# Side-chain swaps in a minibinder against an NlpC/P60 domain protein

The target was an NlpC/P60 domain-containing protein from Peptostreptococcaceae, and the sequence used may represent only one domain of it.

Target sequence: MIIKKTLLAAIFTLGFAGLSMNFSYADEAEIFNNEVETKTTVAKEVAEPVNIEVSELEKLLALNEEQTKIEEKVEKERQAEKVEEEISVSADADKLIVIAKSKLGSPYSFGSLGPSAFDCSGYTSYVFRQMGISLPRTASSQAYGGVKVAKANLKKGDLVFFNTYGGISHVGIYIENGNFIHASSYGSGVVVSNINDSYYAPRYVTAARYL

The site comprised the target's helical residues Glu85, Val89, Asp92, Met131, Ala143 and Tyr144, together with loop residues Gly132, Ile133, Gly145 to Lys148 and Arg209 to Leu211.

Starting minibinder, 74 residues: RKLLILLMLLSRLNSLAASSSSARRYIRRQRRLHAQFIEQFQEREARGEDDDDDEERIEAMQRLVEEAQRMAQQ

A model of the two together, with the target as the first chain:
């Protein structure tokens, strides 16, 4: 279980993404391993004085040092890729919110998917479609897609779900500081509300991430 | 076991190759989200916790993998 995340990633990489950075590192490690195997085989056949074993030890230490450098390079590149992905996700969330806010004040209309009127899940579907993401049509179906998100871990662009009239029956797009944007049937249509206000707080059900 | 299903789905996502930039972006997003779910699932299992919704979420993720496969074929 523990060897765990690194080993699991390596297994998948070997099985499926052989042209990536990992294959490059595997090739280098394979080359080093072949050298060590060859040297080890020769050393076993020659039960010779310390001088030969000292030279072999120095070569093995050099190969181990090179393998360590390769492992450090792989980790550095993996961290850079992770940072790049986080930046990309943050930019997508900002763009999504710009699109979401561009529809403030649009009227609520049951069954509507935009571009000028929406129901709650039609609004989220419209906004996410502009990002190339298809959401299921209903609020309840949207809640079971994506990845479940704990309330404490809400990020910009997460969908938040409420029980307003039975089961998961309402959805909005989280912004920040408890604020979410949604098409509300109670008033002006697309508005910003807060997950902690007296109406929404007791009706909060779950959240899902599609970004 | 549910974990094996999840790992199989992630493996299918990781095997996809697509020529269009929109399909590649979608697939990359799905890989990230799938990995996050697997991590959450493993953490709950380690604590002995069960989530009544996990089967429904696995089914939803399966549909998303099928969508990713369709996009990769276009």

Each round compared a variant with the parent sequence, the best design up to that point. All structures were predicted, and every binding outcome was inferred from them rather than measured.

## Round 1: Phe41Val

Phe41Val, in the binder's second helix, was predicted to be advantageous and was carried forward. The starting design could not be placed reliably on the target, whereas this variant could. Val41 made no consistent contact with the target, so direct interactions did not explain the gain.

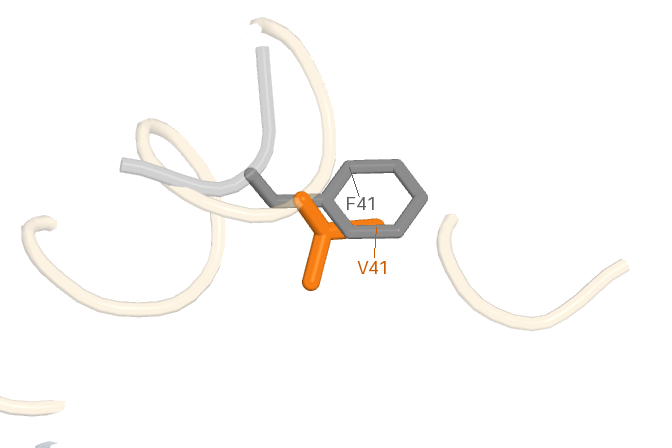
Phe41Val, with the old side chain gray and the new one orange; target residues, blue in close-ups, were too distant to draw. In every panel, a dashed line is a polar contact in that particular model; only those that persist from model to model count as bonds in the text.

## Round 2: Arg57Gln

In the third helix, Arg57Gln was predicted to diminish binding and was dropped. Arg57 had rested against the target's Tyr144 and Lys148, despite sharing the lysine's positive charge. Glutamine removed that repulsion, yet left no dependable binding arrangement, suggesting that the longer side chain's packing outweighed its electrostatic cost.

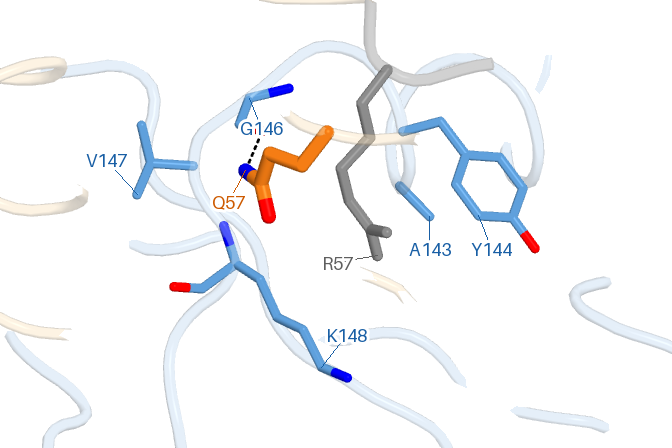
Arg57Gln beside target residues Ala143, Tyr144, Gly146, Val147 and Lys148.

## Round 3: Arg32Lys

Arg32Lys, in the second helix, was predicted to be severely damaging and was discarded. Arg32 had packed against the target's Glu85 and Val89, formed a salt bridge with Glu85 and hydrogen-bonded to the Leu211 backbone. With lysine, the binder's placement became uncertain. Positive charge alone was apparently insufficient, perhaps because arginine's broad guanidinium group can engage several partners at once.

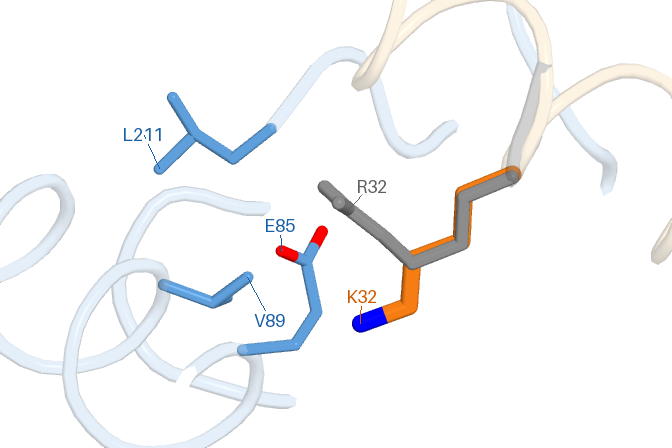
Arg32Lys superimposed on the parent's pose, with target residues Glu85, Val89 and Leu211.

## Round 4: Leu64Tyr

The third-helix swap Leu64Tyr was predicted to stabilize the complex and joined the parent sequence. Leucine had only grazed the target's Gly145, while tyrosine reached its Tyr210 and hydrogen-bonded to its Ser134 backbone. The longer, hydroxyl-tipped side chain probably spanned a gap that leucine could not.

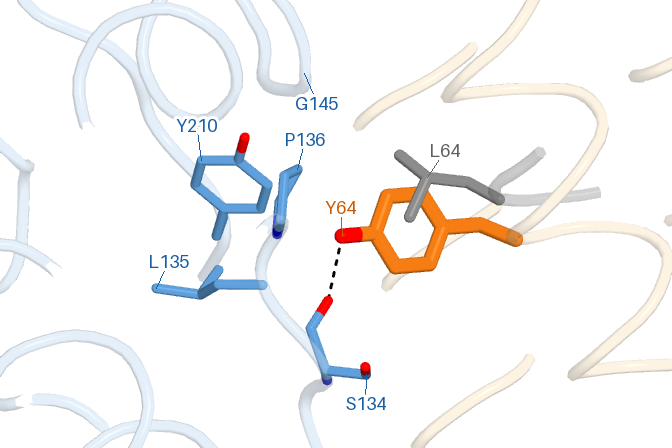
Leu64Tyr with target residues Ser134, Leu135, Pro136, Gly145 and Tyr210.

## Round 5: Arg28His + Asp51Gly

Together, Arg28His + Asp51Gly were predicted to destabilize the complex, and neither was kept. Second-helix position 28 brushed the target's Glu85 with either side chain, but glycine at loop position 51 abolished a salt bridge to the target's Lys148. Elsewhere, binder Leu33 lost contact with target Arg209, while binder Arg57 gained a backbone hydrogen bond. The missing salt bridge was a plausible cause, although neither swap was tested alone.

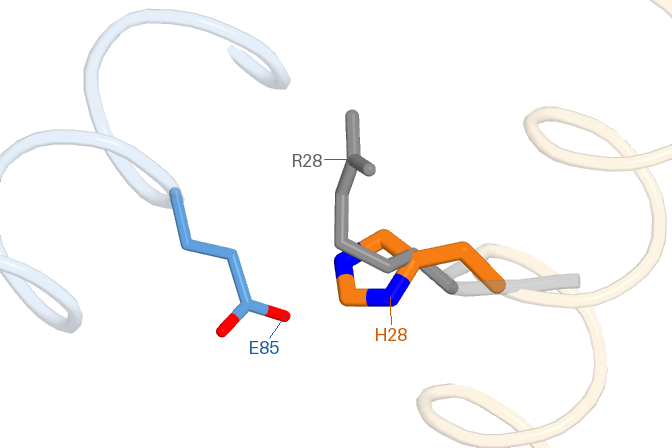
Arg28His next to the target's Glu85.

## Round 6: Ala17Glu

Ala17Glu, in a binder loop, was predicted to be tolerated without benefit, and the parent sequence stood. Neither residue engaged the target consistently, so the added charge presumably had no partner there.

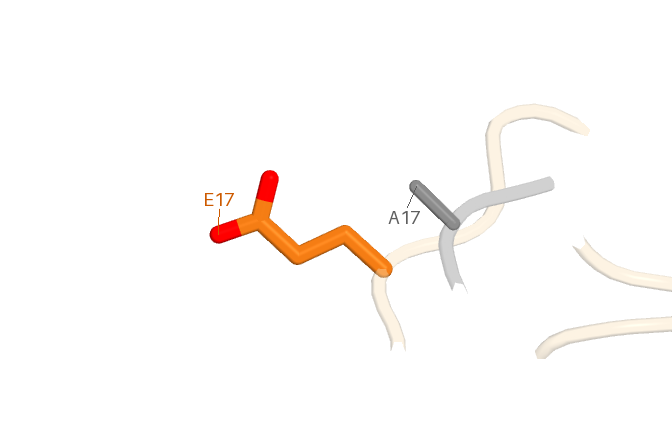
Ala17Glu, with no target residue near enough to show.

## Round 7: Ala17Ser

Predicted binding was essentially unchanged by Ala17Ser, which was not adopted. Serine, like alanine and glutamate, made no lasting target contact, suggesting that this loop position contributed little to recognition.

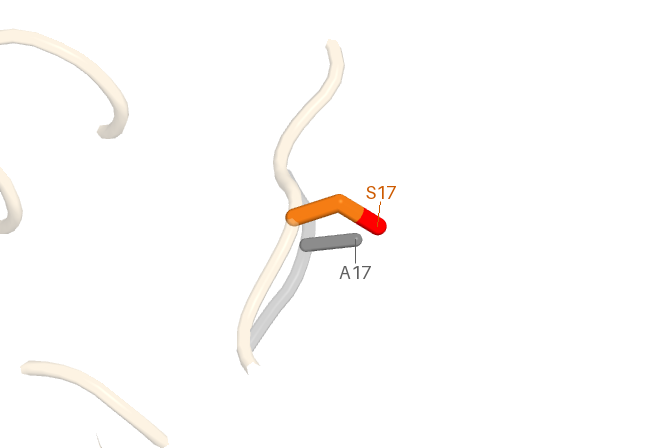
Ala17Ser, with no target residue within drawing distance.

## Round 8: Gln36Glu + Glu66Arg

Gln36Glu + Glu66Arg, in the second and third helices respectively, were predicted to be neutral as a pair and were set aside. Gln36 had lightly touched the target's Val147 and Arg209; glutamate packed against the former and formed a salt bridge with the latter. Position 66 stayed out of the interface. Meanwhile, binder Tyr64 traded its contacts with target Ser134 and Tyr210 for a hydrogen bond to the Gly145 backbone, which may have offset the new salt bridge.

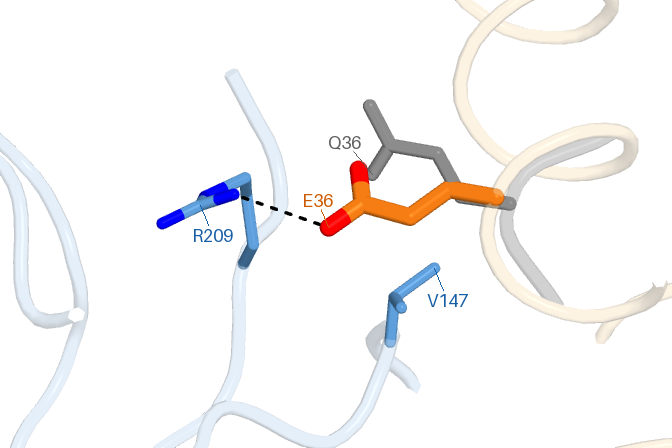
Gln36Glu with the target's Val147 and Arg209.

## Round 9: Arg29Leu

Arg29Leu, in the second helix, was predicted to be damaging and was not retained. Leucine preserved the packing against the target's Ile133 and Leu211 but could not replace arginine's salt bridge to Asp92. Binder Tyr64 also switched partners as in the previous round. Hydrophobic contact alone seemed inadequate at position 29.

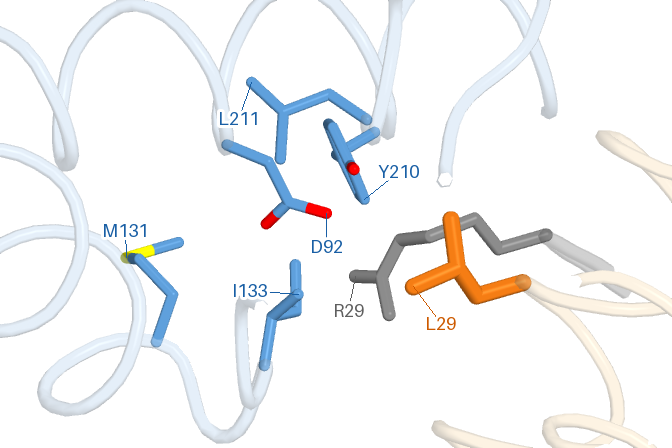
Arg29Leu among target residues Asp92, Met131, Ile133, Tyr210 and Leu211.

## Round 10: Leu33Tyr

The second-helix swap Leu33Tyr was predicted to diminish binding sharply, so leucine stayed. It had nestled against the target's Val147, Arg209 and Tyr210. Tyrosine contacted Gly146, Val147 and Tyr210 and hydrogen-bonded to the Tyr210 backbone, but the binder shifted. Although its Arg57 and Tyr64 gained contacts, its Arg29 lost target Asp92 and Leu211, and its Ala60 lost target Gly145. The ring was probably too bulky for the original fit.

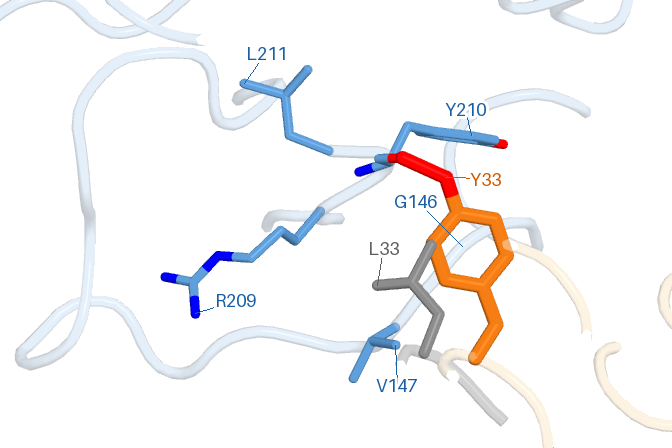
Leu33Tyr with target residues Gly146, Val147, Arg209, Tyr210 and Leu211.

## Round 11: Tyr26Ser

A large destabilization was predicted for Tyr26Ser, also in the second helix, and the swap was rejected. Tyrosine had merely skimmed the target's Gly132, and serine made no persistent contact. The binder nevertheless moved, breaking the salt bridge from its Arg29 to target Asp92 and separating its Ala60 from target Gly145. Tyr26's own contact hardly explained so large an effect; the ring may have supported the binding geometry indirectly.

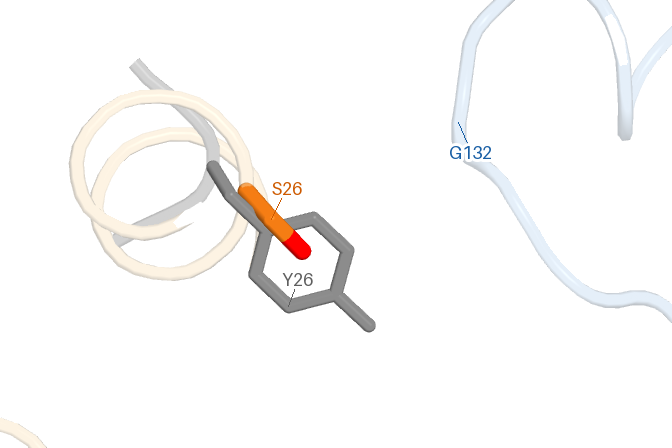
Tyr26Ser near the target's Gly132.

## Round 12: Ala60Asn + Met61Phe

Ala60Asn + Met61Phe, neighbours in the third helix, were predicted to boost binding, and both entered the parent sequence. Asn60 kept alanine's contact with target Gly145 and added a hydrogen bond to the Tyr144 backbone. Phe61 settled against target Gly146, where methionine had only brushed Gly145 to Val147.

Binder Arg57 also gained hydrogen bonds to the target backbone at Ala143, Gly145 and Gly146, and its charge no longer lay close to Lys148. Binder Leu33 and Tyr64 lost their respective contacts with target Arg209 and Ser134. Glycines leave the backbone accessible, which plausibly suited both an amide and a flat ring, but the two swaps' contributions could not be separated.

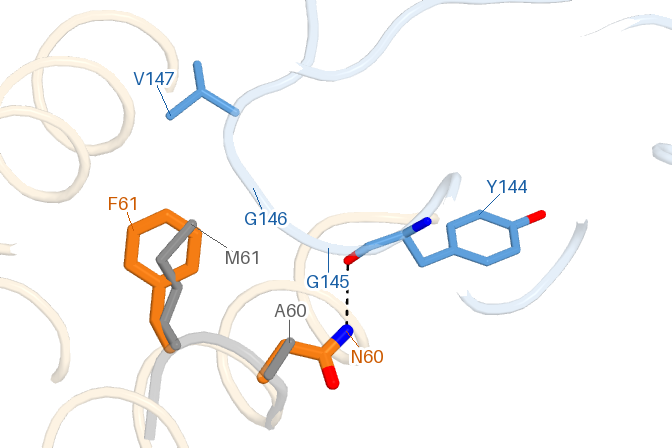
Ala60Asn + Met61Phe alongside target residues Tyr144, Gly145, Gly146 and Val147.

## Round 13: Glu66Arg

On its own, Glu66Arg was predicted to make little difference and was not carried forward. Neither side chain at this third-helix position held a target contact, which probably explained why charge reversal was tolerated.

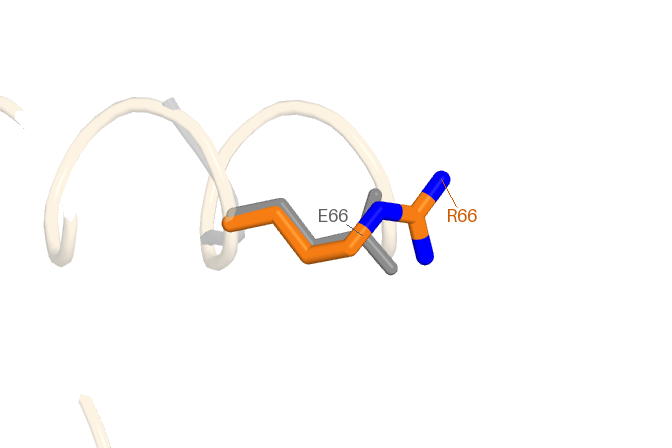
Glu66Arg, with no target residue close enough to appear.

## Round 14: Arg29Met

Arg29Met was predicted to destabilize the complex, leaving the parent sequence in place. Like leucine, methionine maintained the packing against target Ile133 and Leu211 but forfeited the salt bridge to Asp92. The binder's Arg25 paired with that aspartate instead, apparently without making up the loss.

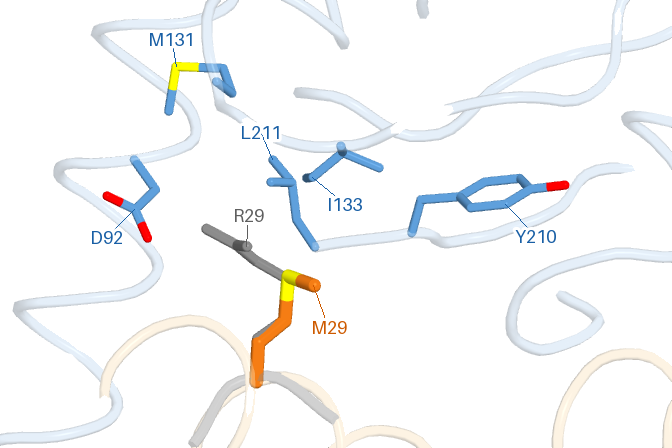
Arg29Met with target residues Asp92, Met131, Ile133, Tyr210 and Leu211.

## Round 15: Ser15Ala + Gln36Leu

Ser15Ala + Gln36Leu were predicted to be tolerated, with no clear gain, and were not kept. First-helix position 15 lacked a stable target contact before and after, while leucine at position 36 lay against target Val147 as glutamine had. That contact seemed not to require a particular polarity.

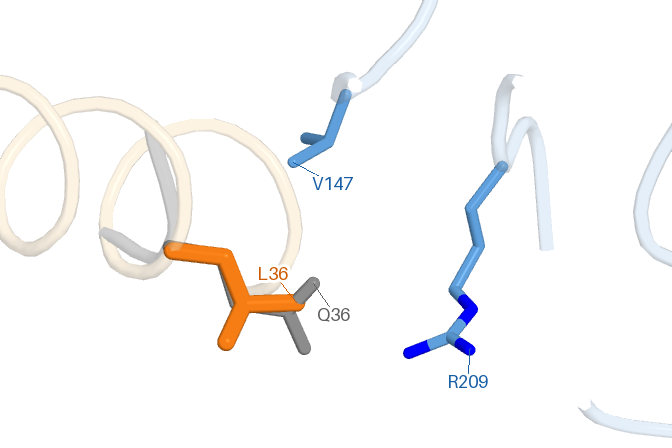
Gln36Leu beside the target's Val147 and Arg209.

## Phe41Val + Ala60Asn + Met61Phe + Leu64Tyr

The best design emerged from round 12 and carried these four swaps. It was predicted to bind far better than the starting design, with a confidently modelled interface.

Final sequence: RKLLILLMLLSRLNSLAASSSSARRYIRRQRRLHAQFIEQVQEREARGEDDDDDEERIENFQRYVEEAQRMAQQ

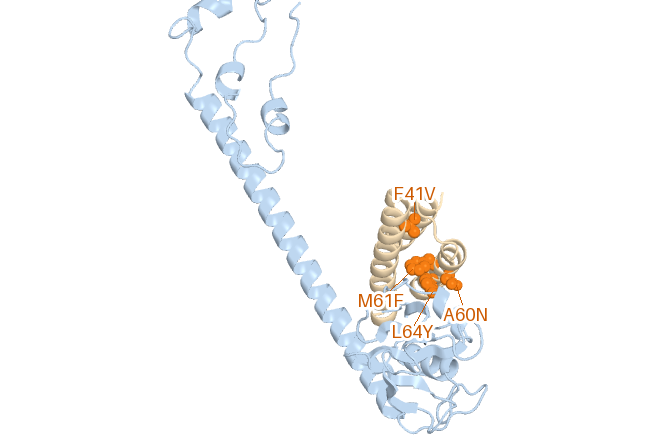
The final complex, with the target pale blue, the binder pale orange and side chains that differ from the start as orange spheres.

## What the predictions favored

On the binder's second helix, the predictions favored arginine at position 29, pairing with target Asp92 while packing against Ile133 and Leu211, and at position 32, linking target Glu85 and the Leu211 backbone. They also preferred leucine at 33, against target Val147 and Tyr210. Tyr26 and Val41 were favored despite little or no direct contact.

Along the target's Ala143 to Lys148 stretch, the preferred binder offered backbone hydrogen bonds from Arg57, Asn60 and Tyr64 (whose final partner was target Gly146), plus aromatic packing from Phe61. Its acidic Asp51 and Asp53 paired with target Lys148, its Gln40 bonded to that lysine's backbone, and its Asp53 and Glu56 lay against target Tyr144.

The predictions argued against uncharged hydrophobic residues at binder position 29, lysine at 32, glutamine at 57, tyrosine at 33, serine at 26 and the Arg28His + Asp51Gly pair. Positions 15, 17, 36 and 66 accepted the swaps tried, and an added hydrogen bond or salt bridge did not guarantee a predicted gain when established contacts were lost.